The binder covers a mostly helical surface of its target, an ASCH domain-containing protein, where aliphatic and aromatic side chains lie among polar and charged ones. The binder is a nanobody with three variable loops, CDR1 to CDR3. Every structure and every change in binding described here is a computer prediction, with nothing measured.

Target sequence: MKIGLYLDQVAMHILNRGIFVSCEPVDRIESAQPGLVDERLSEVGMVYLVCDTEKEIQGKAKLTDAFITTYGDPDPIMLEHMGFKDKPERFKTEYAGLFKHQFPEDPLMDETELFVCIYEPVKDS

Starting nanobody: QVQLQESGGGLVQAGGSLRLSCAASGNDFSIDDVGWYRQAPGKEREFVAAIYDDDDTDYADSVKGRFTISRDNAKNTVYLQMNSLKPEDTAVYYCASLQLYYWGQGTQVTVSS

Predicted structure:
Amino acid sequence: MKIGLYLDQVAMHILNRGIFVSCEPVDRIESAQPGLVDERLSEVGMVYLVCDTEKEIQGKAKLTDAFITTYGDPDPIMLEHMGFKDKPERFKTEYAGLFKHQFPEDPLMDETELFVCIYEPVKDS
Amino acid sequence: QVQLQESGGGLVQAGGSLRLSCAASGNDFSIDDVGWYRQAPGKEREFVAAIYDDDDTDYADSVKGRFTISRDNAKNTVYLQMNSLKPEDTAVYYCASLQLYYWGQGTQVTVSS
């Protein structure tokens, strides 16, 4: 069992509605925390304690899936859980627009790898 | 480009009302599932209200009955009508896309006693 999944209040709200999907470029994750991608890939099925930014325990979440996809050909499972089922072009347009706003010096390329984690709440938490 | 723009904040006396707007430029689906959050100085950001693509809504207990979230699809805009405002409602209010886990720069609401 893994301790410490730190979520802000927006992510916690999304999770508590049934599912939270994180989707970030692999290189950005690995720059911030080397080895995290491989660690998460090995932890599918694990339950985490969910903590807020004050490190108070807020509940539990299960990592139900983790995988690498690309921006240019985004995985249908990710798309479905994010509300873009069968709409890869809508995802690509919106994700690129927000990414460019946040990181204007780092354009997304079709080959850019995205790391996807899918979390579901554990009700007895 | 897609951006979420909050507006409508300001200074109001206790008991007053404000209507906040959250507009998405460029594309309709960035406002399908939208939440409002607020952050007072020295406190964590907290949930206020959400509206979903099926028009279901959620409210924090502290605002239920006073705040109403709504959507105008023709204007690609989500509104937060805030009535019976109290000094403890003073905060920066953010709207967030719950699909993309993204939020705007926020709008200040100040409620004087």

Numbering runs sequentially along each chain, without an antibody scheme. All mutations are in the binder. Each design is built on and compared with the baseline, the best design so far, which at first is the starting nanobody.

Q: What happens with tyrosine 52 to phenylalanine in CDR2 and glutamine 99 to threonine in CDR3?

A: The modelled interaction gets much weaker, and the binder has no reliable placement. In the baseline, Tyr52 hydrogen-bonds to target His13 and Arg17, and Gln99 to the backbone of target Met82. Losing the hydroxyl at 52 or the reach at 99 could be responsible.

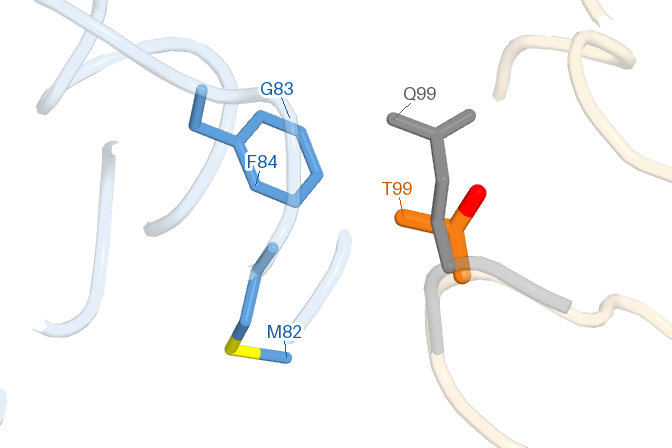
Glutamine 99 to threonine, with the old side chain gray, the new one orange, and target Met82, Gly83 and Phe84 blue. Each close-up shows one of several predicted models, with close polar atoms joined by dashes; the text goes by what most predictions agree on, which may be fewer bonds.

Q: What does alanine 96 to phenylalanine do in CDR3?

A: It is predicted to weaken binding greatly, leaving the pose uncertain. Binder Ala96 only grazes target Val10, and there may be no room for a ring.

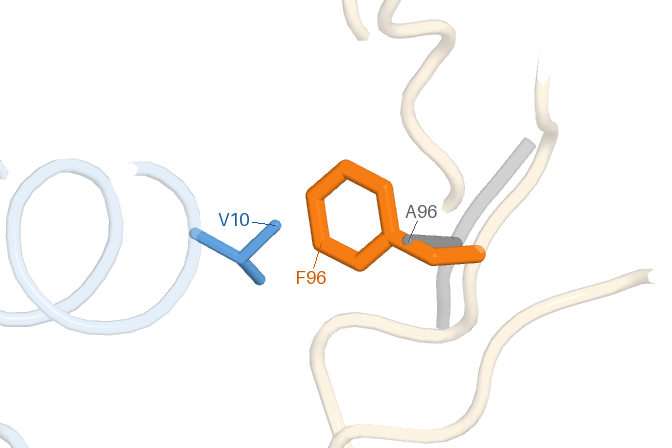
Alanine 96 to phenylalanine, beside target Val10.

Q: How about alanine 96 to glycine with glutamine 99 to isoleucine?

A: The modelled interaction gets much stronger, and both mutations enter the baseline. Gly96 makes no lasting target contact, while Ile99 trades the backbone hydrogen bond for packing against target Met82, a plausible hydrophobic match. Other contacts shift too: binder Leu4 meets target Leu98 and binder Arg45 forms a salt bridge with target Asp8, while binder Ser30 loses its hydrogen bond to target Glu94. Neither mutation can be credited alone.

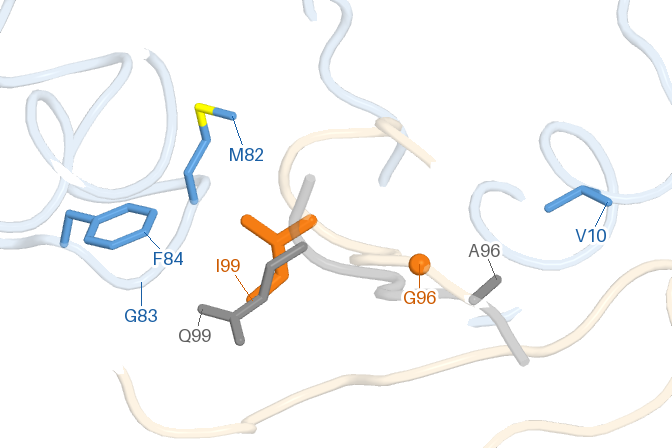
Glutamine 99 to isoleucine and alanine 96 to glycine, with target Val10, Met82 and Phe84.

Q: What follows from tyrosine 102 to asparagine in CDR3?

A: Predicted binding weakens sharply. Binder Tyr102 hydrogen-bonds to target Tyr95 and nestles against target Tyr95, Leu98, Phe99, Gln102 and Phe103. Asparagine keeps only the Leu98 contact, suggesting that this largely hydrophobic patch needs a big ring.

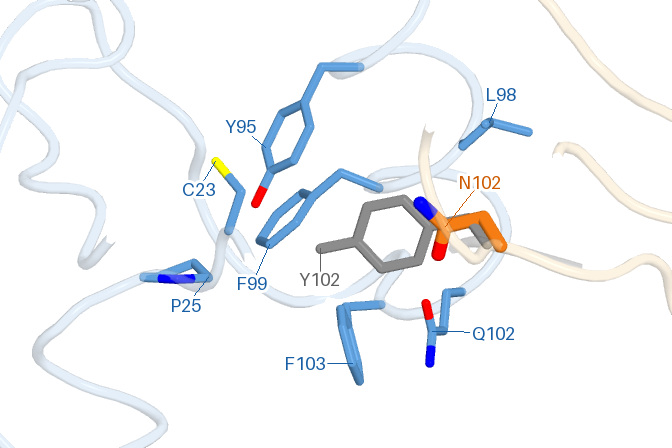
Tyrosine 102 to asparagine, among target Tyr95, Leu98, Phe99, Gln102 and Phe103.

Q: How does CDR2 take tyrosine 52 to proline with aspartate 58 to isoleucine?

A: The modelled interaction gets far weaker, with no dependable pose. Both original residues contact target His13 and Arg17, and Asp58 pairs with the arginine's charge. Neither new side chain can hydrogen-bond, and proline may also distort the loop.

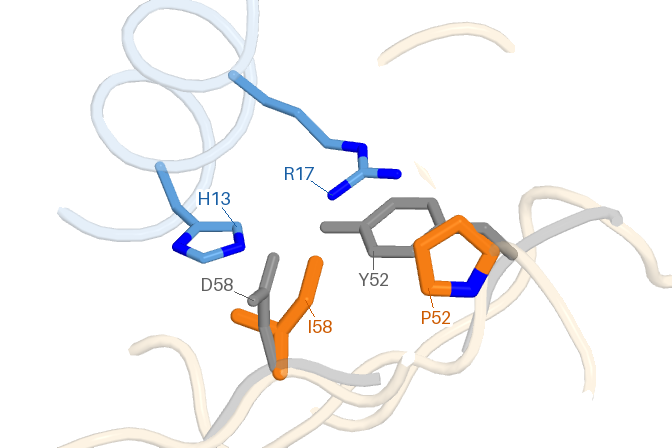
Tyrosine 52 to proline and aspartate 58 to isoleucine, overlaid on the earlier pose beside target His13 and Arg17.

Q: What about tyrosine 101 to histidine in CDR3?

A: This is predicted to weaken binding greatly, and the binder's position becomes unclear. Its Tyr101 packs against target Val10, Ala11, Ile14 and Phe20 while hydrogen-bonding to target Asp8 and the Ala11 backbone. A smaller, more polar ring probably cannot do both jobs.

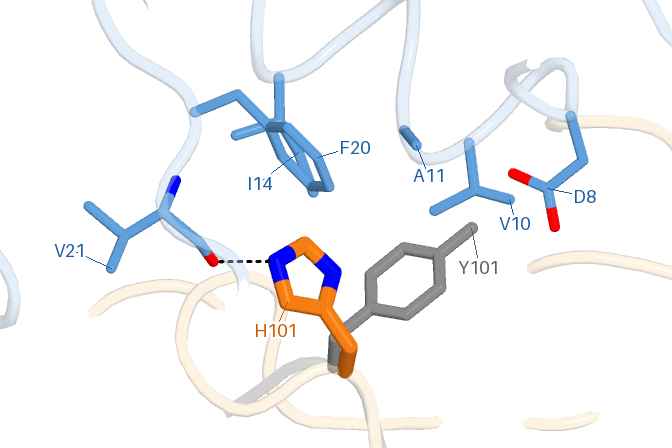
Tyrosine 101 to histidine, with target Asp8, Val10, Ala11, Ile14 and Phe20.

Q: How does a design with tyrosine 52 to glycine and tyrosine 102 to phenylalanine fare?

A: Its modelled interaction is much weaker. Binder Phe102 keeps the ring's packing but loses the hydrogen bond to target Tyr95. Gly52 gives up target His13 and Arg17, and binder Asp58 loses its salt bridge. The costs of the two mutations cannot be separated.

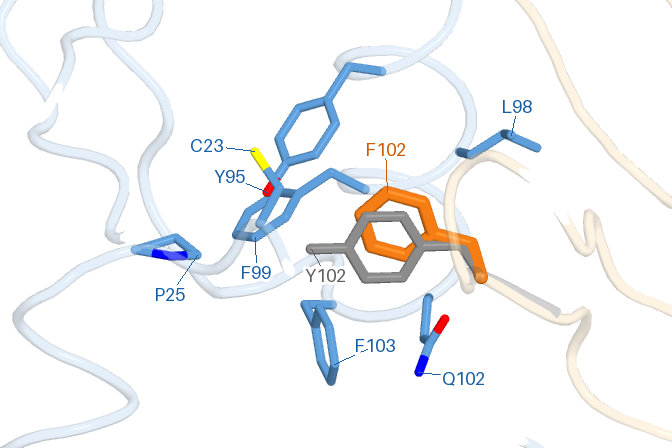
Tyrosine 102 to phenylalanine, among target Tyr95, Leu98, Phe99, Gln102 and Phe103.

Q: What comes of aspartate 54 to glutamine in CDR2 with isoleucine 99 to tyrosine?

A: Binding is predicted to be far weaker, and no trustworthy pose emerges. Binder Asp54 has no regular target partner, so crowding by tyrosine near target Met82 is a possible, unproven cause.

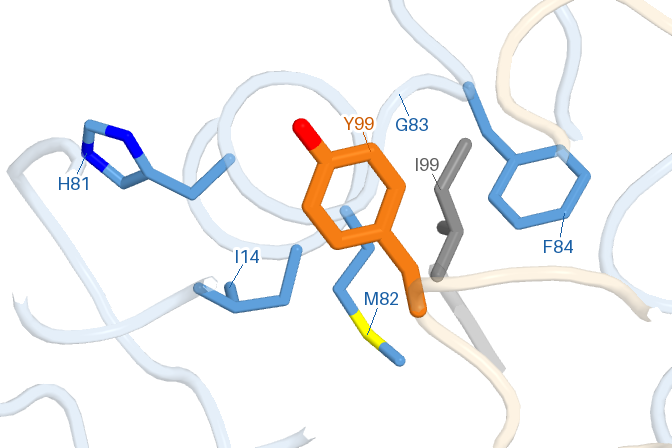
Isoleucine 99 to tyrosine, near target Ile14, His81, Met82 and Phe84.

Q: And isoleucine 99 to methionine with tyrosine 102 to glutamate?

A: The modelled interaction weakens greatly, leaving the arrangement in doubt. Methionine stays hydrophobic, so the likelier problem is putting a charge where the binder's ring lies against target Tyr95, Leu98 and Phe99.

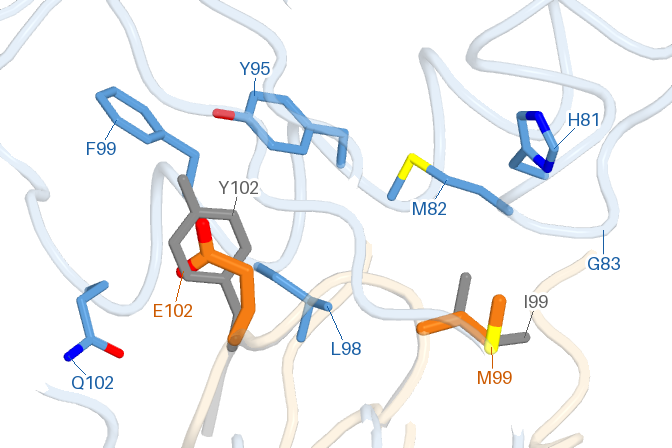
Tyrosine 102 to glutamate and isoleucine 99 to methionine, with target Met82, Tyr95, Leu98 and Phe99.

Q: What does isoleucine 99 to asparagine do?

A: It is predicted to weaken binding. Asn99 hydrogen-bonds to the backbone of target Met82 and touches target Phe84, but the packing against Met82 goes. Binder Val2 and Leu4 also lose target Leu98. The polar bond apparently does not repay the lost hydrophobic contact.

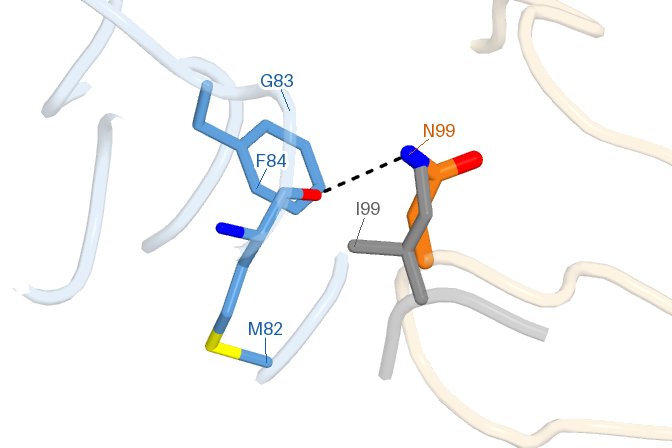
Isoleucine 99 to asparagine, beside target Met82, Gly83 and Phe84.

Q: What happens with tyrosine 52 to aspartate and, in CDR3, leucine 100 to phenylalanine?

A: The modelled interaction gets much weaker, without a reliable pose. Binder Leu100 fits among target Phe84, Phe91, Glu94, Tyr95 and Leu98, where phenylalanine may be too bulky. Losing the ring at 52 could equally explain the result.

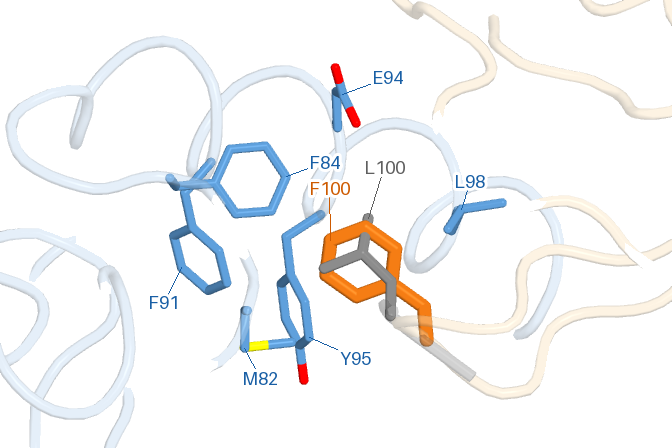
Leucine 100 to phenylalanine, among target Phe84, Phe91, Glu94, Tyr95 and Leu98.

Q: What about aspartate 58 to tyrosine?

A: It is predicted to strengthen binding, so Tyr58 joins Gly96 and Ile99 in the baseline. The tyrosine lies against target His13 and Arg17 and hydrogen-bonds to the latter, while binder Ala50 gains contact with His13. Binder positions 56 and 58 both lose salt bridges to Arg17. Aromatic rings pair well with histidine and arginine, which may outweigh that loss.

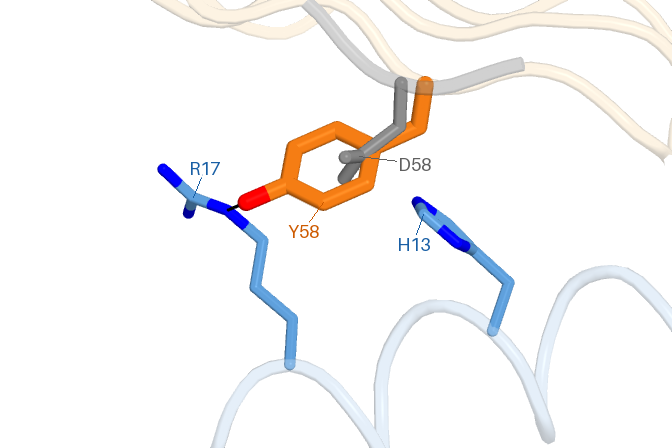
Aspartate 58 to tyrosine, beside target His13 and Arg17.

Q: How do tyrosine 52 to arginine and, in CDR3, leucine 98 to isoleucine fare?

A: Predicted binding is far weaker, and the binder cannot be placed with confidence. Arg52 may repel target Arg17, while the different branching at binder position 98 may disturb its packing against target Ile14.

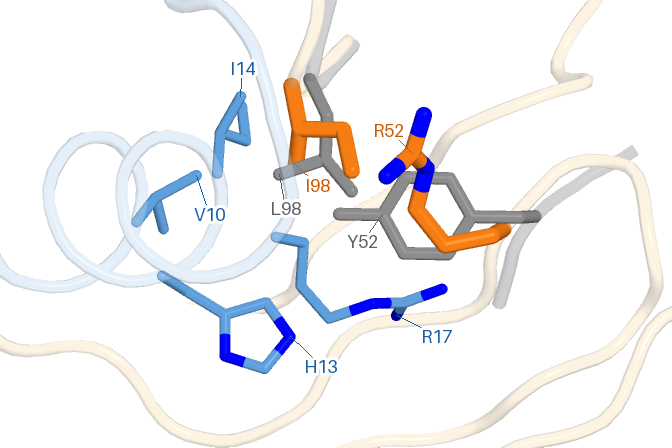
Leucine 98 to isoleucine and tyrosine 52 to arginine, with target Val10, His13, Ile14 and Arg17.

Q: What follows from tyrosine 52 to glutamate?

A: The modelled interaction weakens sharply, and the pose is uncertain. A negative charge might seem suited to target Arg17, but this lone mutation suggests that it cannot replace tyrosine's packing there and hydrogen bond to target His13.

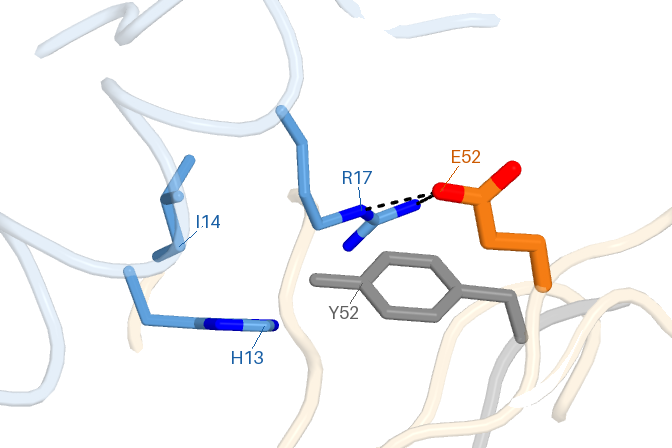
Tyrosine 52 to glutamate, near target His13, Ile14 and Arg17.

Q: And isoleucine 99 to glutamate?

A: This is predicted to weaken binding greatly. Glu99 hardly reaches target Met82, probably because a carboxylate suits that nonpolar side chain poorly. Binder Asp56 regains its salt bridge to target Arg17 without rescuing the design.

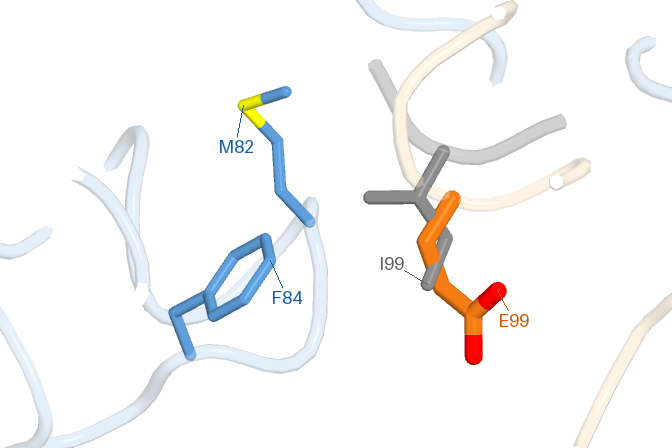
Isoleucine 99 to glutamate, beside target Met82 and Phe84.

Q: What comes of tyrosine 52 to glutamine with leucine 98 to alanine?

A: The modelled interaction gets much weaker, with no convincing placement. Glutamine can hydrogen-bond but offers target Arg17 no ring, and alanine is probably too short to reach target Ile14. Either loss may matter.

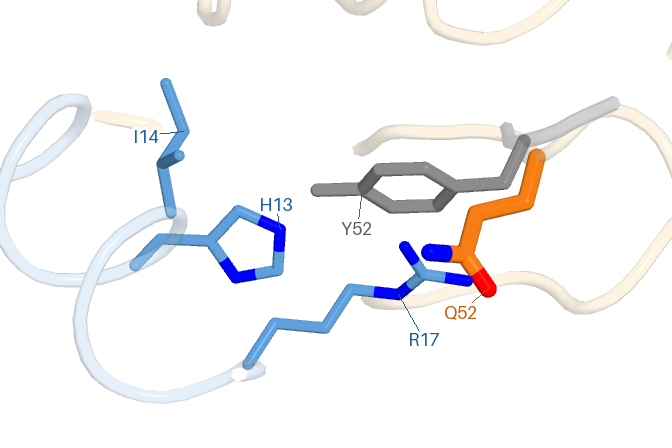
Tyrosine 52 to glutamine, overlaid on the earlier pose near target His13, Ile14 and Arg17.

Q: What does isoleucine 31 to phenylalanine do in CDR1?

A: Predicted binding weakens greatly. Neither side chain contacts the target consistently, although binder Trp103 loses a backbone hydrogen bond to target Gln102. The contacts do not explain so large an effect.

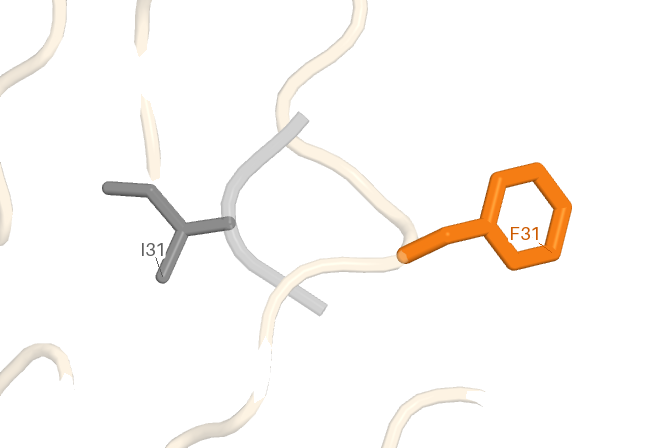
Isoleucine 31 to phenylalanine, with the old binder overlaid on the new pose and no target residue near enough to draw.

The best design overall carries aspartate 58 to tyrosine, alanine 96 to glycine and glutamine 99 to isoleucine. Its modelled interaction is much stronger than the starting nanobody's, and its interface is predicted with moderate confidence.

Final nanobody: QVQLQESGGGLVQAGGSLRLSCAASGNDFSIDDVGWYRQAPGKEREFVAAIYDDDDTYYADSVKGRFTISRDNAKNTVYLQMNSLKPEDTAVYYCGSLILYYWGQGTQVTVSS

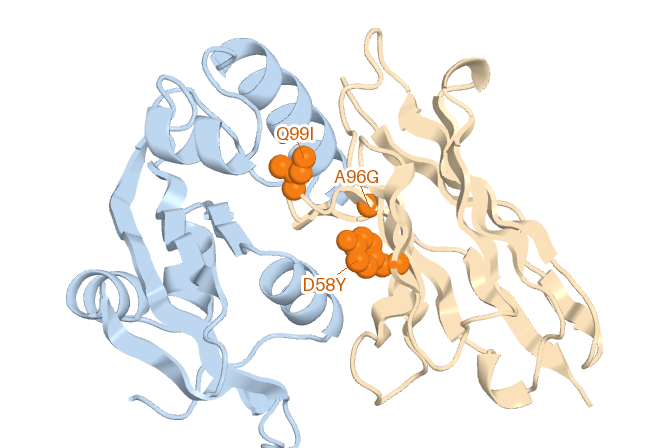
The final complex, with the target pale blue, the binder pale orange and the side chains that differ from the start as orange spheres.

Against this target, the predictions favor a hydrophobic, aromatic CDR3. Binder Tyr101 combines packing around target Val10, Ile14 and Phe20 with a hydrogen bond to target Asp8, and binder Tyr102 does similar work around target Tyr95. Smaller polar replacements fare poorly at both. At binder position 99, isoleucine suits target Met82 better than asparagine or glutamate does, and position 96 is best kept small. Binder Leu98 and Leu100 supply further packing, though neither is tested alone.

In CDR2, the predictions favor tyrosines at 52 and 58, offering rings and hydrogen bonds to target His13 and Arg17. The final model also holds salt bridges from binder Asp32 to target Arg90 and from binder Arg45 to target Asp8, both untested. The changes to avoid are trading an interface ring for a charge, even beside an opposite charge, and putting a bulky ring at binder position 31 or 96, where little direct contact does not mean freedom to mutate.